# Antibody substitutions at the surface of the putative phosphatase YieH

The target was YieH, a putative phosphatase from Flavobacteriaceae, and the sequence used may represent only one domain. The site combined helical surface with neighboring loops, offering exposed backbone alongside charged, polar and hydrophobic side chains.

Target sequence: MKQYKCVIFDCDGVLVDSEPVSIQVLVDIANEYGANIDLAYGMEHFKGSFFDACKRMISELAQKELPDSLESEYRQRSLKLLKKI

Starting antibody Fv: VH: DVQLQESGPSLVKPSQTLSLTCSVTGDIKKLPVASWIRKFPGNRLEYMGYVNYGGNTIYNPSLKSRISITRDTSKNQYYLDLNSVTTEDTATYYCANQLKGYWGQGTLVTVSA VL: DIVLTQSPATLSVTPGNSVSLSCRASQSVEKQLHWYQQKSHESPRLLIKFASKSMSGIPSRFSGSGSGTDFTLSINSVETEDFGMYFCQQVDDQPQTFGGGTKLEIK

A model of the two together, with the target as the first chain:
Amino acid sequence: MKQYKCVIFDCDGVLVDSEPVSIQVLVDIANEYGANIDLAYGMEHFKGSFFDACKRMISELAQKELPDSLESEYRQRSLKLLKKI
Amino acid sequence: DVQLQESGPSLVKPSQTLSLTCSVTGDIKKLPVASWIRKFPGNRLEYMGYVNYGGNTIYNPSLKSRISITRDTSKNQYYLDLNSVTTEDTATYYCANQLKGYWGQGTLVTVSA
Amino acid sequence: DIVLTQSPATLSVTPGNSVSLSCRASQSVEKQLHWYQQKSHESPRLLIKFASKSMSGIPSRFSGSGSGTDFTLSINSVETEDFGMYFCQQVDDQPQTFGGGTKLEIK
């Protein structure tokens, strides 16, 4: 058994970034997979949500299977944007 | 669970607009995507298009100038309008969320003078 | 448009025997392919999503395999309730398209 339960110190399943720029990153990734949404949709449905919930929503919107690497791609693109600011 | 139900006329005259409604009920009343698919006589299925919860659409290019798919999120209803129908549009029409495997029972629409 | 070619068009089988249904795409759809069963006067029933992922409640005798252009739906020990039409659908590229179907009938 290799899974550990999430503990208070280490759990981060919340999509907490409320800035439009960061939500736009997730919207852009979603649209690359065919979700066909806009920033207004992302602000209403992704803001403050767990990333796993957002991934399920994007899969349903795109009607496609999404890769396991989706979260790391989102975090990588978001980090690059924040460093430029 | 979740149920989809198509409703609308079963007979439409050529050149008229075919208008159908998909009503969603059950445990999940919000569909992120609602698709329209039709089955012609002879078992040929055609994907017509979809609308997502945000109101954005994708249409089959074969139907592009004739099709409109819309929704009313407060009623949890989705609509298909197909303009300028001909006898070639005679089919059983389904609304669906394909990834979740939810399909309506289908409604046969006959286009005949 | 991506053409999906299903073969055979009709497959006659004695209950208890196993069968395989083929779906071939005109270009790679990776694993973005679904399998449906449709019995007379019923709506399509999603069996397998994304080539190999069985939907909840689908009997274990149904399984899907393949990737790219060649896909197979396998039915081990066919039962009488399995007779009907089977369709594949690609969802990789727009417009989404369906295969022409395979009719599974009692021998």

All structures were modeled, and every verdict on binding is a prediction drawn from those models, not a measurement. Numbering runs sequentially along each chain. Antibody residues are labeled heavy or light.

Initially, heavy CDR-H2 lay along target Gly34 to Asn36 and Tyr41, while CDR-H1 and CDR-H3 met target Glu60, Leu61 and Gln63. The light chain covered target Lys64 and Glu65. Each design was built from the best design so far and compared with it, and only improvements were carried forward.

## 1. Light Val91

Tyrosine in place of light Val91 was predicted to weaken binding. This CDR-L3 valine had only grazed target Gln63 and Lys64, and the tyrosine design could not be placed reliably on the target. The ring may have been too bulky, but no dependable structure was available to show this. Valine stayed.

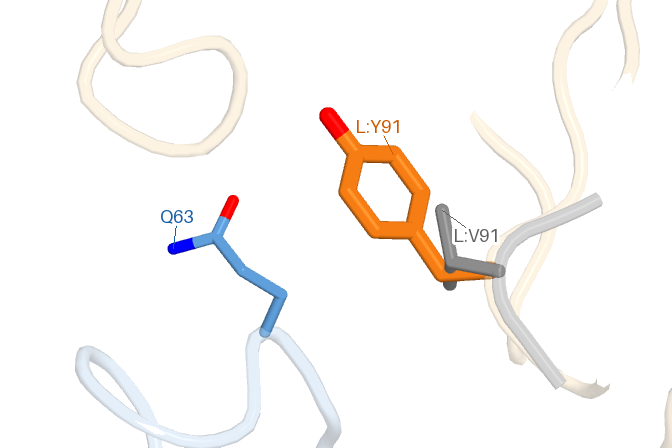
Tyrosine in place of light Val91 near target Gln63, with the old side chain gray, the new one orange and target residues blue. The close-ups each come from a single predicted structure, whose polar contacts are dashed; the text goes by what most predictions agree on, which may be fewer bonds.

## 2. Heavy Gly54

With aspartate in place of heavy Gly54, predicted affinity was lower. The glycine, in CDR-H2, had no consistent contact with the target, and the substitution left the binding geometry uncertain. Lost contacts therefore could not explain the result. The loop may have needed glycine's backbone freedom, so the effect could have been indirect. Glycine was retained.

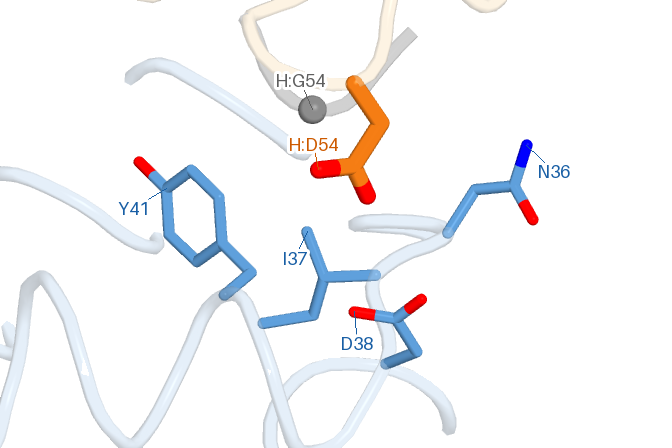
Aspartate in place of heavy Gly54, with target Asn36, Ile37, Asp38 and Tyr41.

## 3. Light Lys53

Arginine in place of light Lys53 left predicted binding about the same. Both residues formed a salt bridge from CDR-L2 to target Glu65, suggesting that either positive group could serve. The starting antibody remained the best design so far.

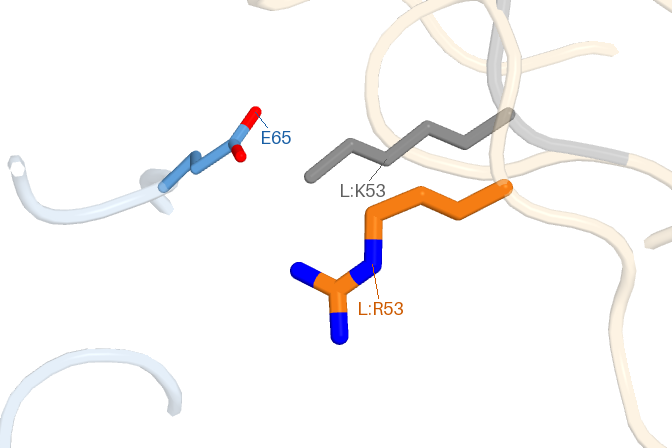
Arginine in place of light Lys53, beside target Glu65.

## 4. Heavy Asn56

The calculation was essentially indifferent to glutamine in place of heavy Asn56. The CDR-H2 asparagine had rested against target Asn36 and hydrogen-bonded to its backbone. The longer glutamine kept the contact but lost the bond, which apparently contributed little on balance. The substitution was not adopted.

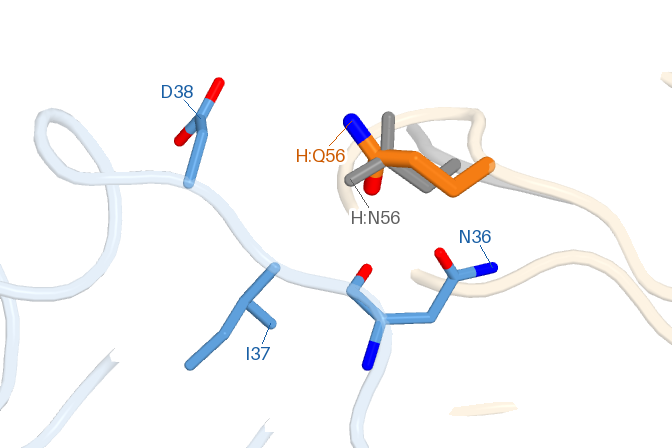
Glutamine in place of heavy Asn56, with target Asn36, Ile37 and Asp38.

## 5. Heavy Lys30

Serine in place of heavy Lys30 made no appreciable difference to predicted affinity. Lysine had just brushed target His45 from CDR-H1, and the short serine made no lasting contact. The position seemed peripheral, and lysine was left in place.

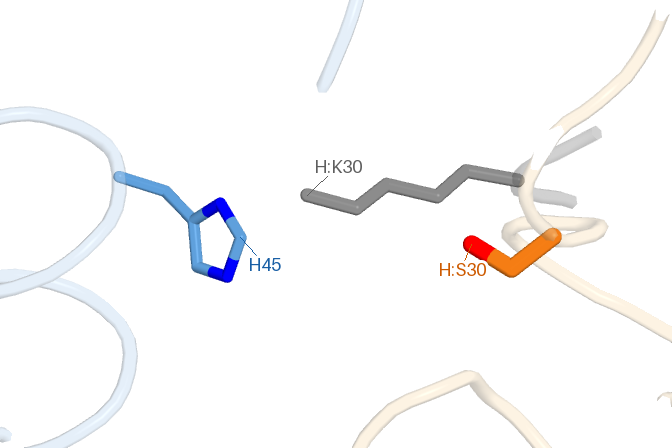
Serine in place of heavy Lys30, near target His45.

## 6. Heavy Tyr53

Aspartate in place of heavy Tyr53 was predicted to strengthen binding. The CDR-H2 tyrosine had leaned against target Tyr41, and aspartate preserved that contact while adding a hydrogen bond. A shorter polar side chain was plausibly better placed to meet the target's hydroxyl group.

Elsewhere, heavy Tyr50 gained a hydrogen bond to the backbone of target Leu61, and heavy Leu99 lost its packing against target Gln63. This became the best design so far.

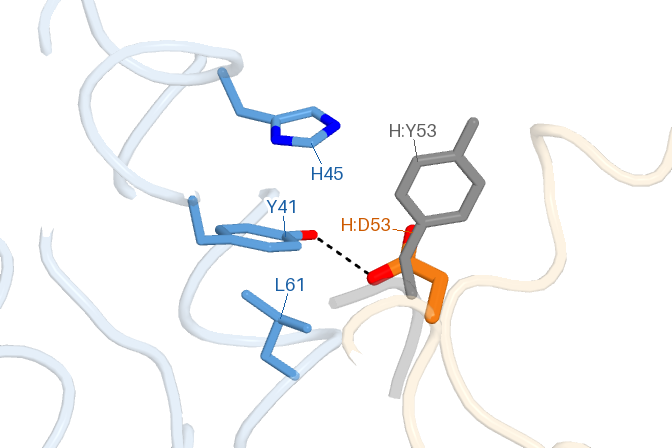
Aspartate in place of heavy Tyr53, with target Tyr41, His45 and Leu61.

## 7. Light Phe50

The design with leucine in place of light Phe50 was expected to be a weaker binder. The CDR-L2 phenylalanine had spanned target Lys64 and Glu65, whereas leucine reached only Glu65. A broad hydrophobic ring probably covered the aliphatic stems of these charged residues better.

Heavy Gln98 gained a backbone hydrogen bond to target Gln63, and heavy Leu99 touched that residue again, but these gains evidently did not compensate. Phenylalanine was kept.

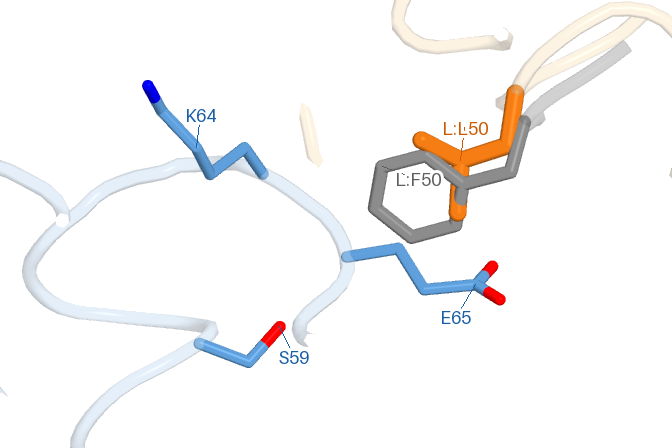
Leucine in place of light Phe50, with target Ser59, Lys64 and Glu65.

## 8. Light Asp92

Predicted affinity held roughly steady with valine in place of light Asp92. This CDR-L3 position hydrogen-bonded to target Lys64 through its own backbone, which valine could do too, so the negative charge appeared dispensable. The bond from heavy Tyr50 to target Leu61 disappeared without evident cost. Design 6 remained the best design so far.

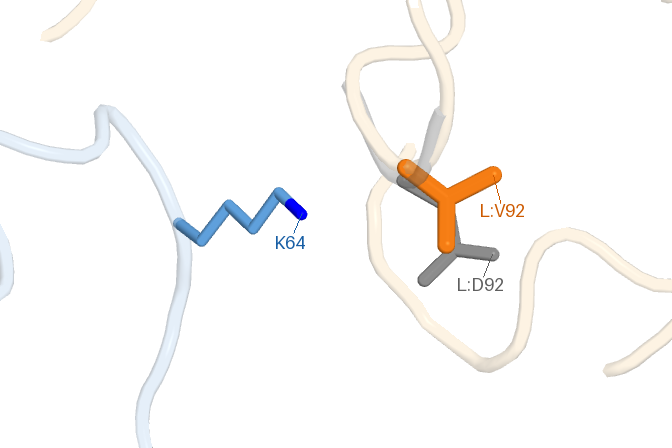
Valine in place of light Asp92, beside target Lys64.

## 9. Light Gln32 and Val91

Arginine in place of light Gln32, together with threonine in place of light Val91, was predicted to destabilize the complex severely. The CDR-L1 glutamine had lain against target Lys64 and Glu65 and hydrogen-bonded to the Glu65 backbone, while the valine sat at the margin of Gln63 and Lys64.

No trustworthy arrangement emerged for this design. Arginine might have been repelled by Lys64, or threonine might have disturbed a nonpolar niche, but their effects could not be separated. Both were discarded.

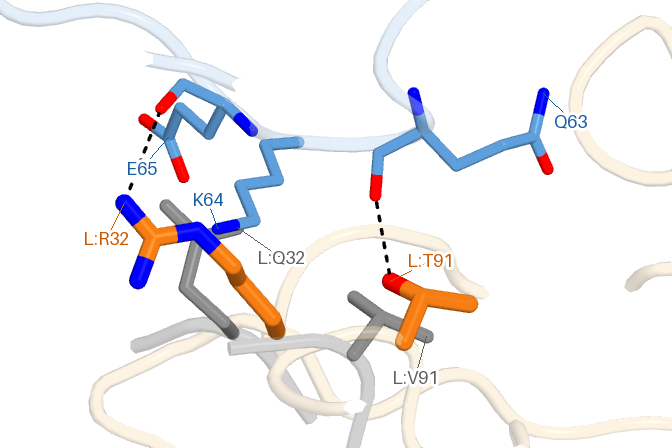
Arginine in place of light Gln32 and threonine in place of light Val91, with target Gln63, Lys64 and Glu65.

## 10. Heavy Leu99

Proline in place of heavy Leu99 was favored by the calculation. The CDR-H3 leucine had contacted target Glu60 and made a backbone hydrogen bond to Gln63. Proline gave up both and nestled against Gln63. Heavy Tyr50 exchanged its bonds to the backbones of target Gly34 and Leu61 for one to Asn36, and light Phe50 extended its reach to Gln63.

These trades did not clearly explain the gain, although proline may have held the loop in a suitable shape. This was now the best design so far.

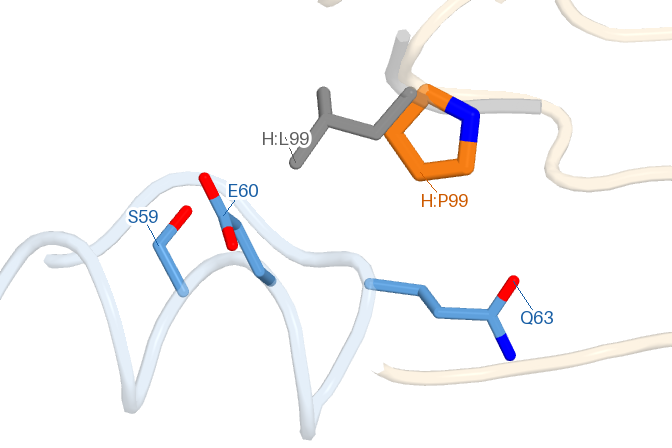
Proline in place of heavy Leu99, with target Ser59, Glu60 and Gln63.

## 11. Light Gln32

Tryptophan in place of light Gln32 was predicted to bind about equally well. The indole still covered target Lys64 and Glu65 but lacked glutamine's bond to the Glu65 backbone. Salt bridges appeared from light Lys31 to target Glu65 and from light Asp92 to target Lys64, while heavy Thr57 lost its backbone bond to target Asn36. Gains and losses seemingly canceled, and glutamine stayed.

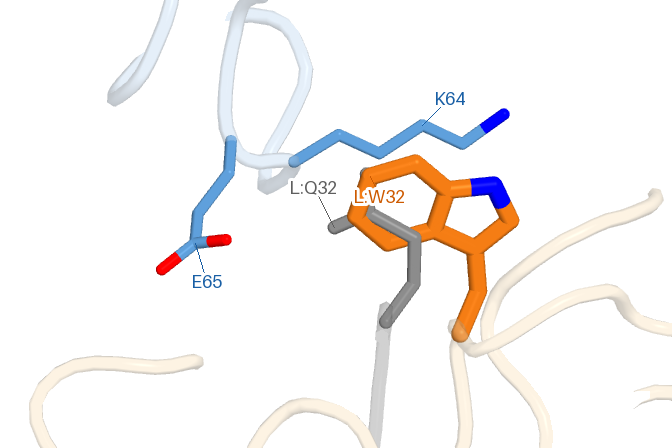
Tryptophan in place of light Gln32, beside target Lys64 and Glu65.

## 12. Heavy Asp53 and light Asp92

Combining glutamine in place of heavy Asp53 with glutamate in place of light Asp92 left predicted affinity largely unchanged. Glutamine maintained both the packing and the hydrogen bond with target Tyr41, and glutamate maintained the backbone bond to target Lys64. Unless opposing effects canceled, heavy position 53 needed a hydrogen-bonding group more than a charge. Neither substitution was carried forward.

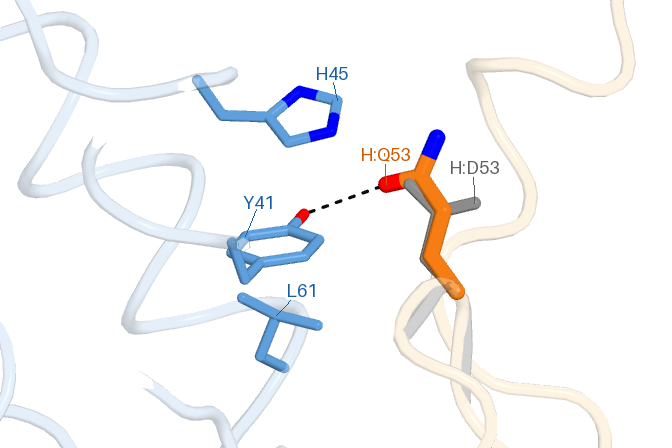
Glutamine in place of heavy Asp53, with target Tyr41, His45 and Leu61.

## 13. Heavy Val33 and light Phe50

With asparagine in place of heavy Val33 and histidine in place of light Phe50, predicted affinity was far lower. The CDR-H1 valine had sat against target Leu61 and Gln63, and the phenylalanine against Gln63, Lys64 and Glu65. The new complex could not be modeled with confidence.

Both substitutions made hydrophobic contact residues more polar, a plausible cause, though neither could be blamed individually. Design 10 remained the best design so far.

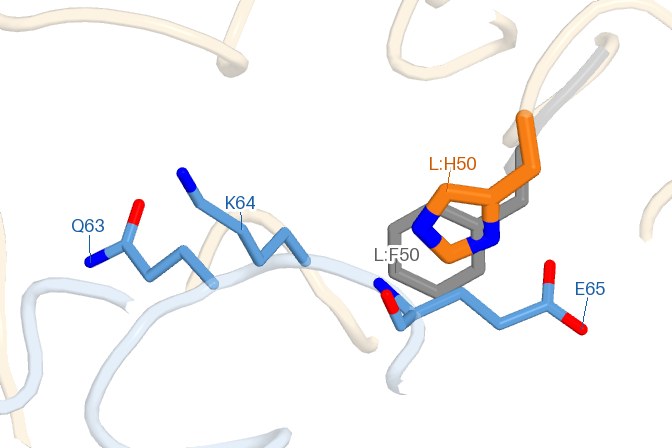
Histidine in place of light Phe50, with target Gln63, Lys64 and Glu65.

## 14. Heavy Leu31 and Pro32

Isoleucine in place of heavy Leu31 and leucine in place of heavy Pro32 were together predicted to stabilize the complex. In CDR-H1, Leu31 had made no regular contact, and isoleucine only skimmed target Glu60. Pro32 had touched Glu60 alone, whereas leucine lay across target Met57, Glu60 and Leu61 and formed a backbone hydrogen bond to Glu60. Leucine offers more hydrophobic reach and a backbone NH that proline lacks, but the substitutions were not tested separately.

Heavy Asn97 also gained a hydrogen bond to target Glu60. Heavy Tyr47 and light Gln96 bonded to target Gln63, which light Phe50 no longer contacted. Both substitutions entered the best design so far.

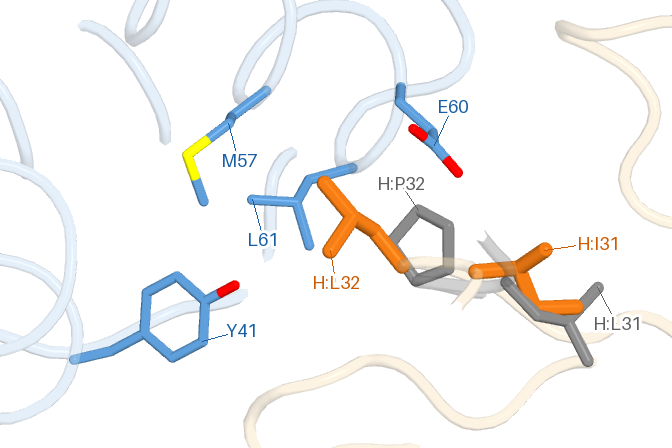
Leucine in place of heavy Pro32 and isoleucine in place of heavy Leu31, with target Tyr41, Met57, Glu60 and Leu61.

## 15. Heavy Ile31 and Asn52

Threonine in place of heavy Ile31, paired with valine in place of heavy Asn52, was strongly disfavored by the calculation. Threonine, like isoleucine, made only glancing contact with target Glu60. In CDR-H2, valine kept asparagine's contact with target Leu61 but could not reproduce its hydrogen bonds to the backbone of Ala35 and Asn36.

Heavy Tyr50 also lost its bond to target Asn36, while heavy Val33 gained contact with Glu60. Losing the polar attachment to this loop was a likely cause, although a contribution from threonine could not be excluded. The pair was dropped.

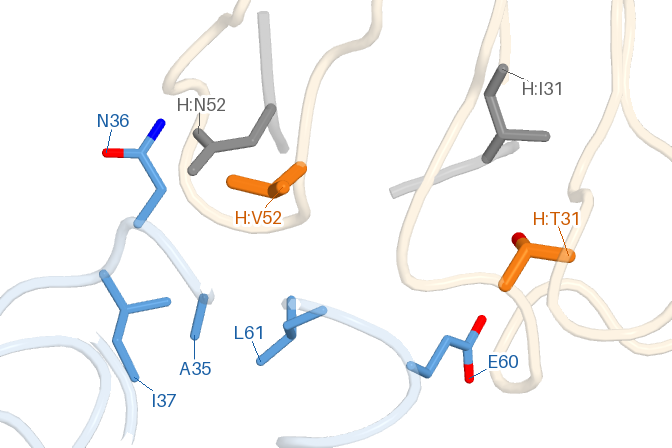
Valine in place of heavy Asn52 and threonine in place of heavy Ile31, with target Ala35, Asn36, Ile37, Glu60 and Leu61.

## The best design and the target's preferences

Design 14 was the best overall, carrying heavy Ile31, Leu32, Asp53 and Pro99 with an unchanged light chain. It had a confidently modeled interface and was expected to be a much stronger binder than the starting antibody.

Final antibody Fv: VH: DVQLQESGPSLVKPSQTLSLTCSVTGDIKKILVASWIRKFPGNRLEYMGYVNDGGNTIYNPSLKSRISITRDTSKNQYYLDLNSVTTEDTATYYCANQPKGYWGQGTLVTVSA VL: DIVLTQSPATLSVTPGNSVSLSCRASQSVEKQLHWYQQKSHESPRLLIKFASKSMSGIPSRFSGSGSGTDFTLSINSVETEDFGMYFCQQVDDQPQTFGGGTKLEIK

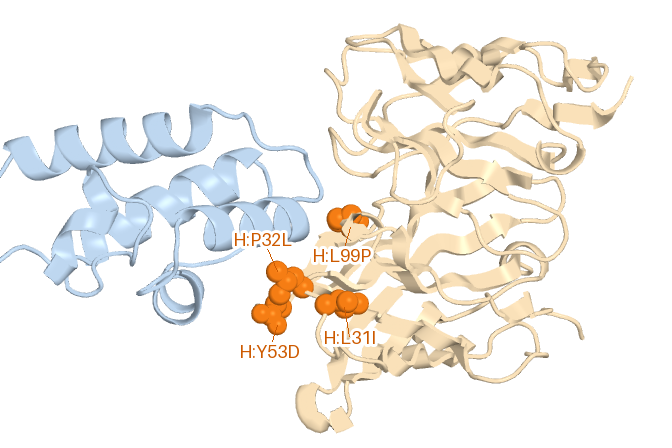
The final complex, with the target pale blue, the antibody pale orange and side chains that differ from the start shown as orange spheres.

The predictions favored hydrophobic residues at heavy 32 and 33 over the target's Met57 and Leu61 patch, with leucine at 32 tested only alongside Ile31. They favored hydrogen-bonding side chains in CDR-H2: asparagine at heavy 52 for the target's Ala35 and Asn36 backbone, and aspartate or glutamine at heavy 53 for Tyr41. Proline was preferred to leucine at heavy 99, beside target Glu60 and Gln63, as was phenylalanine at light 50, over Lys64 and Glu65. Positive residues at heavy 100 and light 53 paired with target Glu60 and Glu65 respectively, though neither charge was ever removed.

Heavy 30 and 56 and light 92 tolerated the substitutions tried, and light 32 accepted tryptophan. The calculations argued against aspartate at heavy 54, tyrosine at light 91 and leucine at light 50. On the evidence of paired substitutions only, they also discouraged arginine at light 32 with threonine at light 91, polar residues at heavy 33 and light 50, and giving up the hydrogen bonds of heavy Asn52.